Antibody Fv variants against a winged helix DNA-binding domain-containing protein

Target, a winged helix DNA-binding domain-containing protein from Hyphomicrobiales (possibly a single domain of it): MTSEKVPPSMSQTALSDKALSILTFAAYHSLVSGETVTRVVLDDGKGHKADSQGVSEMEEAGLLSPDGERGTLTDKGEDALGKVIEAIRSAAR

Starting Fv: VH: QVQLVQSGAEVKKPGASVKVSCKASGYTDTSRNIHWVRQAPGQGLEWMGYINLKNGRAKYNEKFRGKATMTSDTSASTAYMELSSLRSDDTAVYYCARGKGDQGGFQYWGQGTTVTVSS VL: DIVMTQSPSTLSASVGDRVTITCKASYDVFSFVAWYQQKPGKAPKLLISDANKLQSGVPSRFSGSGSGTEFTLTISSLQPDDFATYFCQQDFTYVQTFGQGTKLEIK

A model of the two together, with the target as the first chain:
């Protein structure tokens, strides 16, 4: 029992596609602008609206601080975004 | 009530270093980033980077990489910025600043620390 | 970096005037723009966040508008306390950038 323990720092909850779409929005704008974003649009008023379950998942995971139509990525959220961008780059090699 | 109190003015010669402090008080969440912003005499505002007081994670404006080093002391709720190899064009007021909740912009600013570099 | 370009650099106006300061972003920043007032020897003071959200304690004669790449700060009836330098800022990206400033002077 004492010889092996699961590292607590790797206990990640799998995000739904609804939550992943928020990170995908952030990744898209990071790539196009040339700078990693820290803010996200959750409701653009033109028909694009993040699913409320996805927003809740991001907040509960400590990745996003939502504020109505907008949100701010936390430090953890920015780290997750960086991993997403790196995964995209890796897959495209 | 959040307050950001900075260390006092510094006069330095070229080639020296300086370390500016920013102490946060009334602070309920050390996970928020402390930003550093400089303003040269008669000039605009330049964002230099931020540091997270809780975990010491820093991100830099590339313009200041190698010039500025940001560190923190979580137990003292204090952020530090060290400027190395000072030159006369490093003469500026250096501010620390912080956002509030989920709103954009910097709601809280330190009083500023004037660093003067002269021979 | 997303470049923020303010105009005009200097604005002369009289008490009671309506003034408008413009800020253009080099890339779509949606509504992620803040406006600051700064007086000599003082730290900047946040007036507007997220393009149009008036901060607590800021007089209602201040307003912000715009989205995408063009933003405005408006003072509907200029008061003596409003003569200062004004800055826009984008915070869409973690590398944040400020406009070069607009000095509002008494005519």
């Amino acid at each position: 029992m004492t010889s092996e323990k699961v590292p607590p720092s790797m206990s990640q909850t799998a995000l739904s596609d609804k939550a992943l779409s928020i990170l995908t929005f952030a990744a898209y704008h990071s790539l196009v602008s040339g700078e990693t974003v820290t803010r996200v649009v959750l409701d653009d008023g033109k028909g694009h609206k993040a699913d409320s379950q996805g927003v809740s998942e991001m907040e509960e995971a400590g990745l996003l601080s939502p504020d109505g139509e907008r949100g701010t990525l936390t430090d953890k959220g920015e780290d997750a975004l960086g991993k997403v961008i790196e995964a995209i780059r890796s897959a495209a090699r | 009530q959040v307050q950001l109190v900075q260390s006092g003015a510094e006069v330095k010669k070229p080639g020296a270093s300086v370390k500016v402090s920013c102490k946060a008080s009334g602070y309920t969440d050390t996970s928020r980033n402390i930003h550093w912003v400089r303003q040269a005499p008669g000039q605009g505002l330049e964002w230099m980077g931020y540091i997270n007081l809780k975990n010491g994670r820093a991100k830099y404006n590339e313009k200041f990489r190698g010039k500025a080093t940001m560190t923190s002391d979580t137990s003292a709720s204090t952020a530090y910025m060290e400027l190395s190899s000072l030159r006369s064009d490093d003469t500026a007021v250096y501010y620390c600043a912080r956002g509030k909740g989920d709103q954009g912009g910097f709601q809280y600013w330190g009083q500023g620390t004037t660093v003067t570099v002269s021979s | 970096d997303i470049v923020m370009t303010q105009s005009p650099s200097t604005l002369s106006a009289s008490v009671g005037d309506r003034v408008t300061i413009t800020c253009k972003a080099s890339y779509d920043v949606f509504s992620f723009v803040a406006w600051y007032q700064q007086k000599p020897g003082k730290a900047p003071k946040l007036l507007i966040s997220d393009a149009n959200k008036l901060q607590s304690g800021v007089p209602s004669r201040f307003s912000g508008s715009g989205s995408g790449t063009e933003f405005t700060l408006t003072i509907s009836s200029l008061q003596p306390d409003d003569f200062a330098t004004y800055f826009c800022q984008q915070d869409f990206t973690y590398v944040q950038t400020f406009g070069q400033g607009t000095k509002l002077e008494i005519k």

The site combined helical surfaces (F25 to S33 and D75 to D79), a loop from E35 to T38, and strands carrying R39 to V41, S65 to D67, R70 and T72. At the start, VL covered the region from H29 to V41 and reached D67 and R70, while VH met D75, E78 and D79 and laid CDR-H3 against S65 and D67.

Binder residues are marked VH or VL, and unmarked residues belong to the target. Numbering runs sequentially along each chain and follows no antibody scheme. All structures and outcomes here were computed predictions of the interface, and none was measured in a laboratory. Each variant was made from the running best and compared with it.

The first mutation, VL F32Q in CDR-L1, sent computed binding sharply down. The phenylalanine had rested against R39, V40, V41 and R70, where a flat ring could cover both valines and the hydrocarbon parts of the arginines. The glutamine variant could not be placed reliably on the target, so loss of that packing was only a likely explanation.

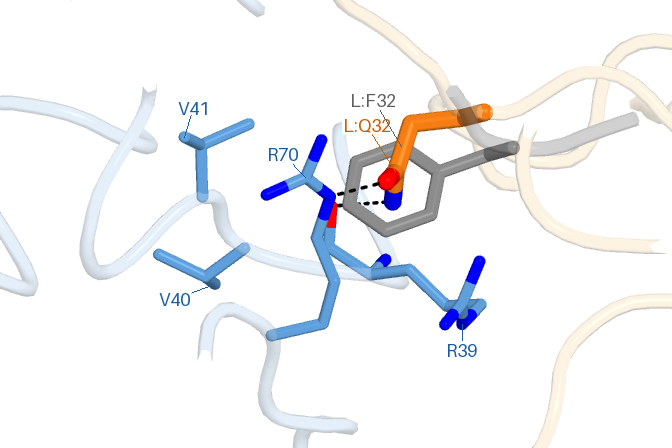
VL F32Q beside R39, V40, V41 and R70, with the old side chain gray, the new one orange and target residues blue. Only one of the repeated predictions is pictured each time, with dashes for its possible hydrogen bonds; the text counts only contacts that most of the models share.

VL F92Y in CDR-L3 left computed binding about the same. Tyrosine kept the packing against V37 and R39 and the main-chain hydrogen bonds to T38 and R39. It lost contact with H29 and added a backbone hydrogen bond to T38, an exchange with no evident benefit, and was not kept.

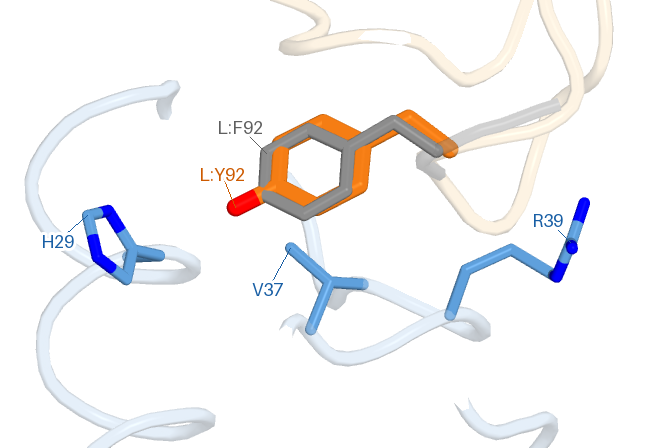
VL F92Y with target residues H29, V37 and R39.

With VL S31V in CDR-L1, computed binding held steady. The serine's hydrogen bond to R70 gave way to valine packing against the same residue, suggesting that either kind of contact would serve. Serine stayed.

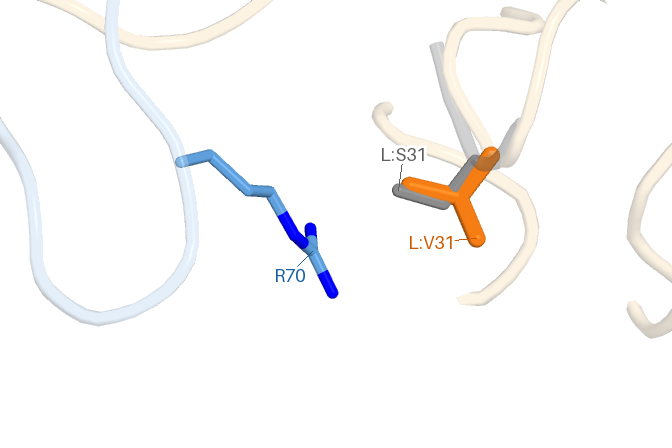
VL S31V next to target R70.

VL F32T brought computed binding down. Threonine still touched R39 but no longer reached V40, V41 or R70, although VL F92 picked up contact with V41. A small branched side chain apparently could not cover the surface that the ring had spanned.

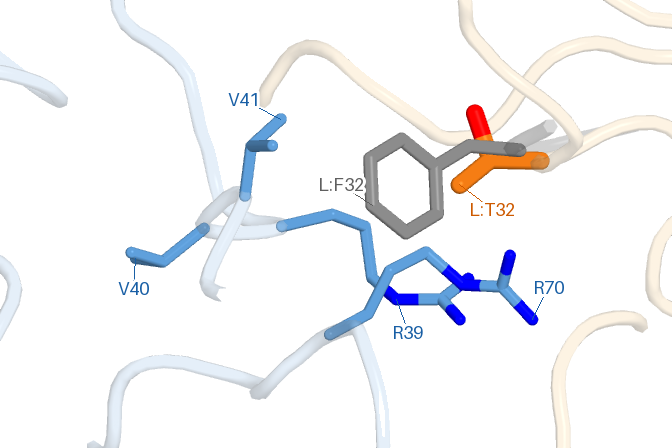
VL F32T with target R39, V40, V41 and R70.

VL T93S in CDR-L3 made no real difference to computed binding. Serine stayed against E35 but lost the contact with V37, so the threonine's methyl group seemed to contribute little. The mutation was set aside.

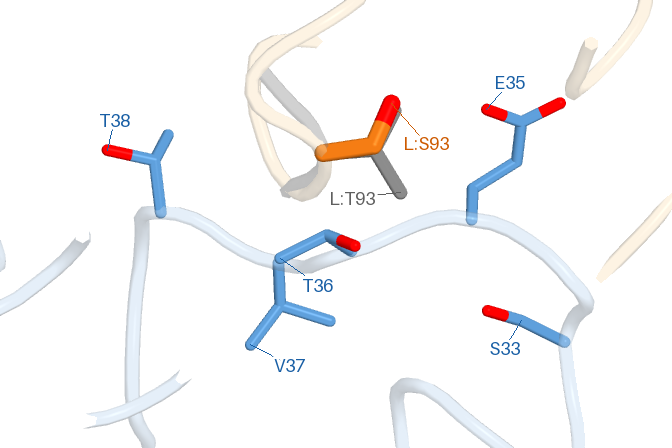
VL T93S alongside target S33 and E35 to T38.

After VL F30S in CDR-L1, computed binding was essentially unchanged. The ring had lain against H29 and V41, whereas serine only grazed V41. This aromatic contact appeared far more dispensable than that of nearby VL F32. The starting design remained the running best.

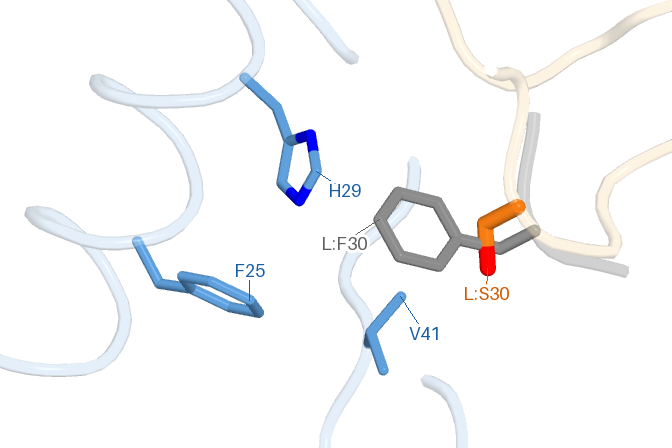
VL F30S near target F25, H29 and V41.

With VH D102N in CDR-H3, computed binding went up. The aspartate had sat against S65 and D67. Asparagine preserved that fit and added hydrogen bonds to S65 and the backbone of P66. A neutral amide can donate hydrogen bonds where a carboxylate cannot, and it was probably a better neighbour for acidic D67 as well. This variant became the running best.

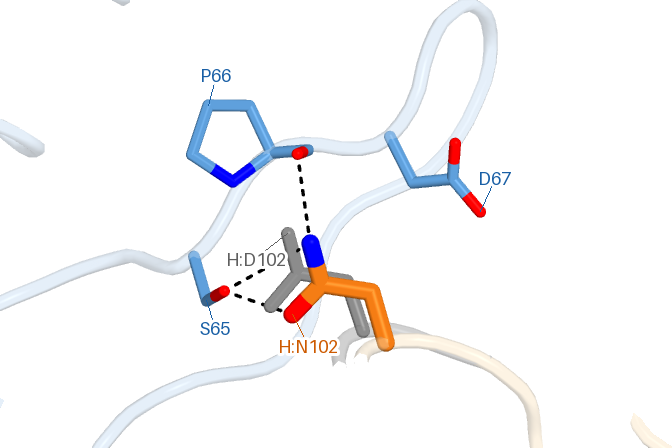
VH D102N with target S65, P66 and D67.

VL D50Q in CDR-L2 moved computed binding down. The aspartate had formed a salt bridge with R39 and leaned against R70, while glutamine merely brushed D67 and R70. VL F32 also lost contact with V40, and new hydrogen bonds from VH N102 did not compensate. Removing a negative charge near the arginines may have caused the drop. Aspartate was retained.

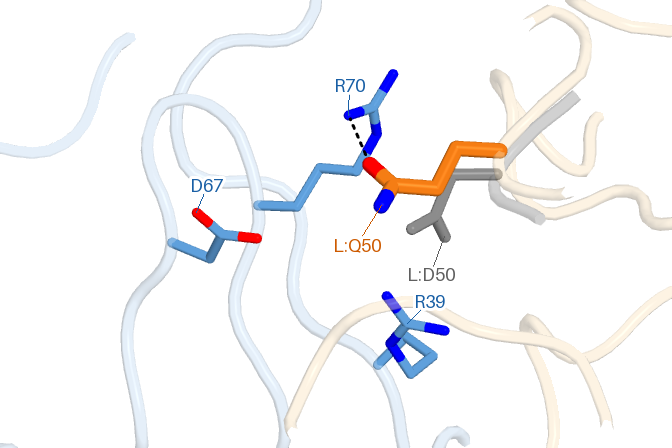
VL D50Q among target R39, D67 and R70.

VL F32Q, now in the presence of VH N102, drove computed binding far down. Once more, no dependable bound arrangement was predicted. The improved CDR-H3 evidently could not make up for removing the ring from R39, V40, V41 and R70.

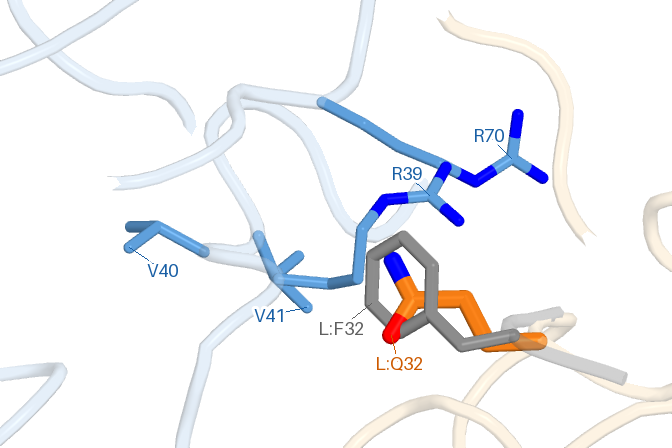
VL F32Q facing target R39, V40, V41 and R70.

For VL V95L in CDR-L3, computed binding stayed level. The longer leucine settled against E35, which valine had scarcely reached. Extra hydrocarbon beside a charged loop residue presumably offered little, and the mutation was not carried forward.

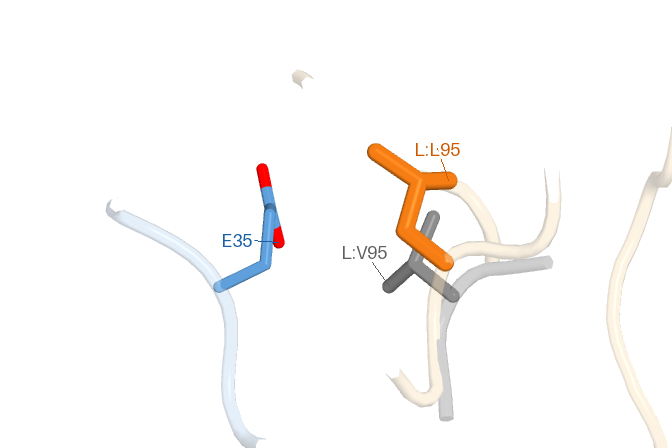
VL V95L beside target E35.

VL Y94T, also in CDR-L3, pushed computed binding up. Tyrosine had packed against T36 while its main chain hydrogen-bonded to the main chain of that residue. Threonine kept this pairing and added hydrogen bonds to the T36 backbone and to E78, although the salt bridge from VH K59 to E78 disappeared. A hydroxyl held close to the main chain seemed to suit this polar spot better than a bulky ring. The mutation joined VH D102N in the running best.

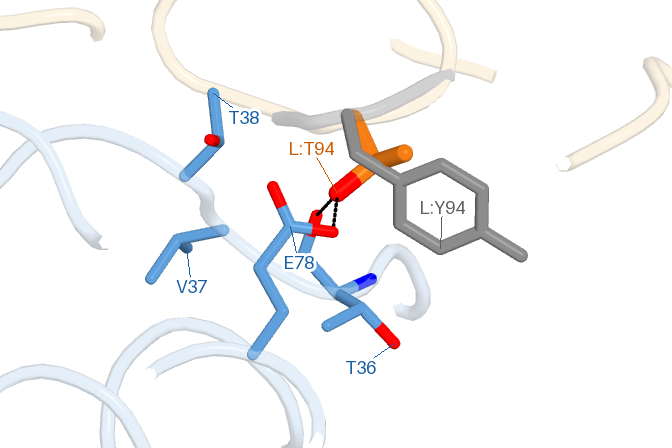
VL Y94T with target T36, V37, T38 and E78.

On this new background, VL F32Q took computed binding steeply down. This time the glutamine could be placed, and it touched only R39, leaving behind V40, V41 and R70. VL F30 also lost a contact it had by then made with F25. The structure supported the inference that a flexible polar side chain could not replace the ring's broad packing.

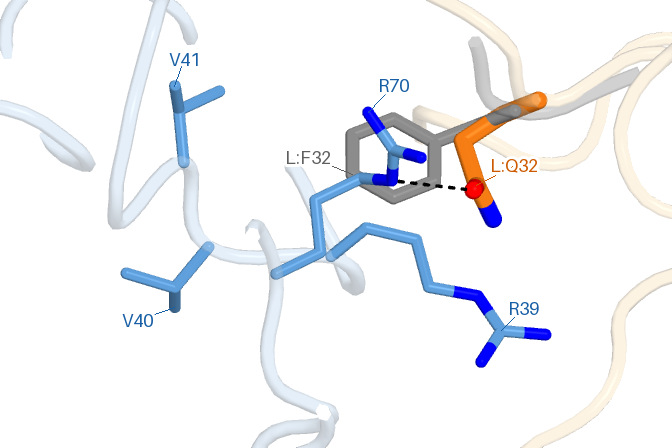
VL F32Q shown with target R39, V40, V41 and R70.

VL Y27T in CDR-L1 left computed binding roughly where it was. In the running best, tyrosine hydrogen-bonded to H29 and lay across V32 and S33, while threonine only skimmed S33. Some other VL contacts dropped away as VH Y50 and VH N52 gained packing around D75, so losses and gains may have balanced. Tyrosine stayed.

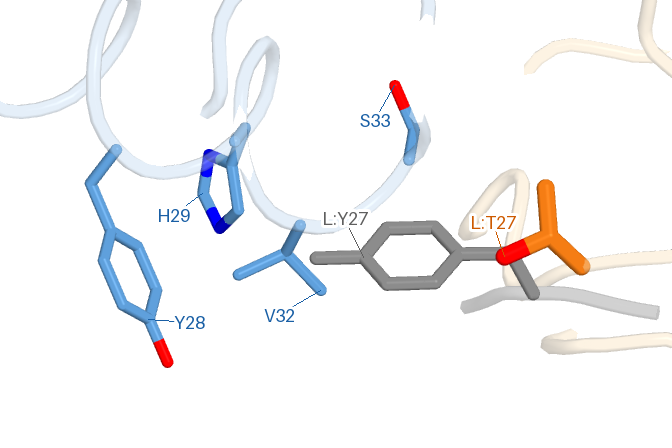
VL Y27T near target Y28, H29, V32 and S33.

VL F92Y, repeated on the running best, had no clear effect on computed binding. Here tyrosine reproduced the phenylalanine's packing against H29, V37 and R39, along with its main-chain bonds to T38 and R39. The rings appeared interchangeable, and phenylalanine was kept.

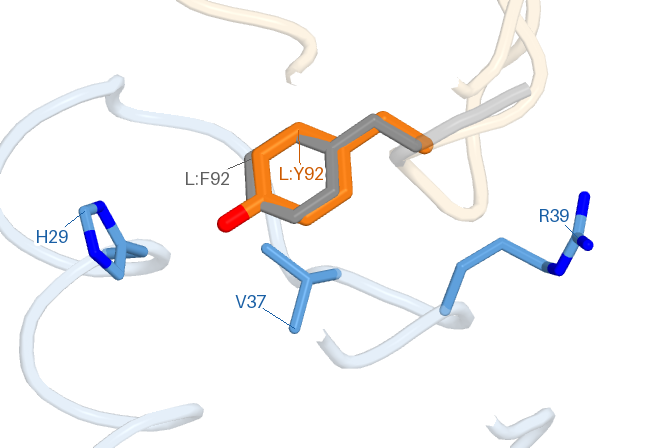
VL F92Y beside target H29, V37 and R39.

With VH G104V in CDR-H3, computed binding went up. Neither glycine nor valine made more than glancing contact with R39, so direct packing did not explain the gain. Nearby, VH N102 gained hydrogen bonds to T72 and the S65 backbone, and the backbone of VH Q103 bonded to R39. Meanwhile VL D50 lost its salt bridge to R39, and VL F32 its contact with V40. Valine, being less flexible than glycine, may have steadied the loop in a shape that favored the new bonds. The mutation was kept.

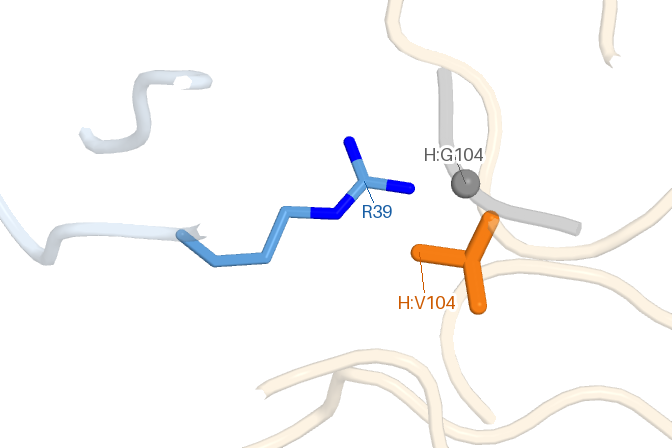
VH G104V next to target R39.

The best design overall carried VH D102N, VH G104V and VL Y94T. Its computed binding was far above that of the start, and its interface was predicted with confidence.

Final Fv: VH: QVQLVQSGAEVKKPGASVKVSCKASGYTDTSRNIHWVRQAPGQGLEWMGYINLKNGRAKYNEKFRGKATMTSDTSASTAYMELSSLRSDDTAVYYCARGKGNQVGFQYWGQGTTVTVSS VL: DIVMTQSPSTLSASVGDRVTITCKASYDVFSFVAWYQQKPGKAPKLLISDANKLQSGVPSRFSGSGSGTEFTLTISSLQPDDFATYFCQQDFTTVQTFGQGTKLEIK

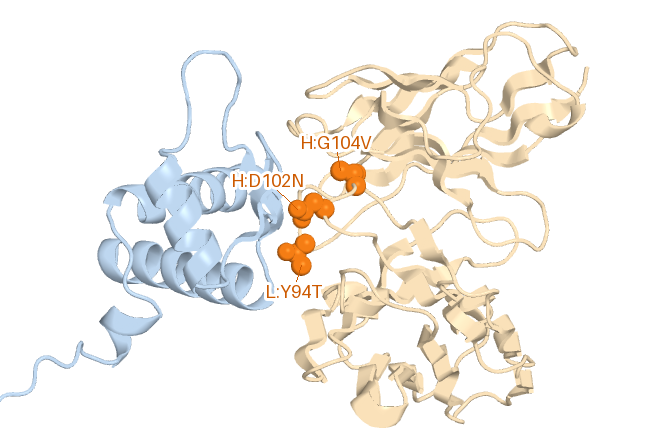
The final complex, with the target pale blue, the binder pale orange and the side chains of VH N102, VH V104 and VL T94 as orange spheres.

The predictions favored a binder built around R39 and the neighbouring strand and loop. The clearest requirement was the broad ring of VL F32 against R39, V41 and R70. In CDR-L3, either phenylalanine or tyrosine served at VL 92, pairing main chains with T38 and R39, while threonine at VL 94 linked T36 and E78. In CDR-H3, the preference was for a neutral amide at VH 102 and for valine over glycine at VH 104. The final interface also included salt bridges from VL D91 to R39 and VH R57 to D79, and hydrogen bonds from VH Y50 and VH N52 to D75, but no mutation tested these positions.

The predictions argued against glutamine or threonine at VL 32, an acid at VH 102 beside D67, and glutamine in place of VL D50, although the best design did without that aspartate's salt bridge. The mutations at VL 27, 30, 31, 93 and 95 hardly moved computed binding when made singly. Overall, the modelled target favored keeping the aromatic cover over its strands while offering compact hydrogen-bonding side chains to the polar residues and backbone around them.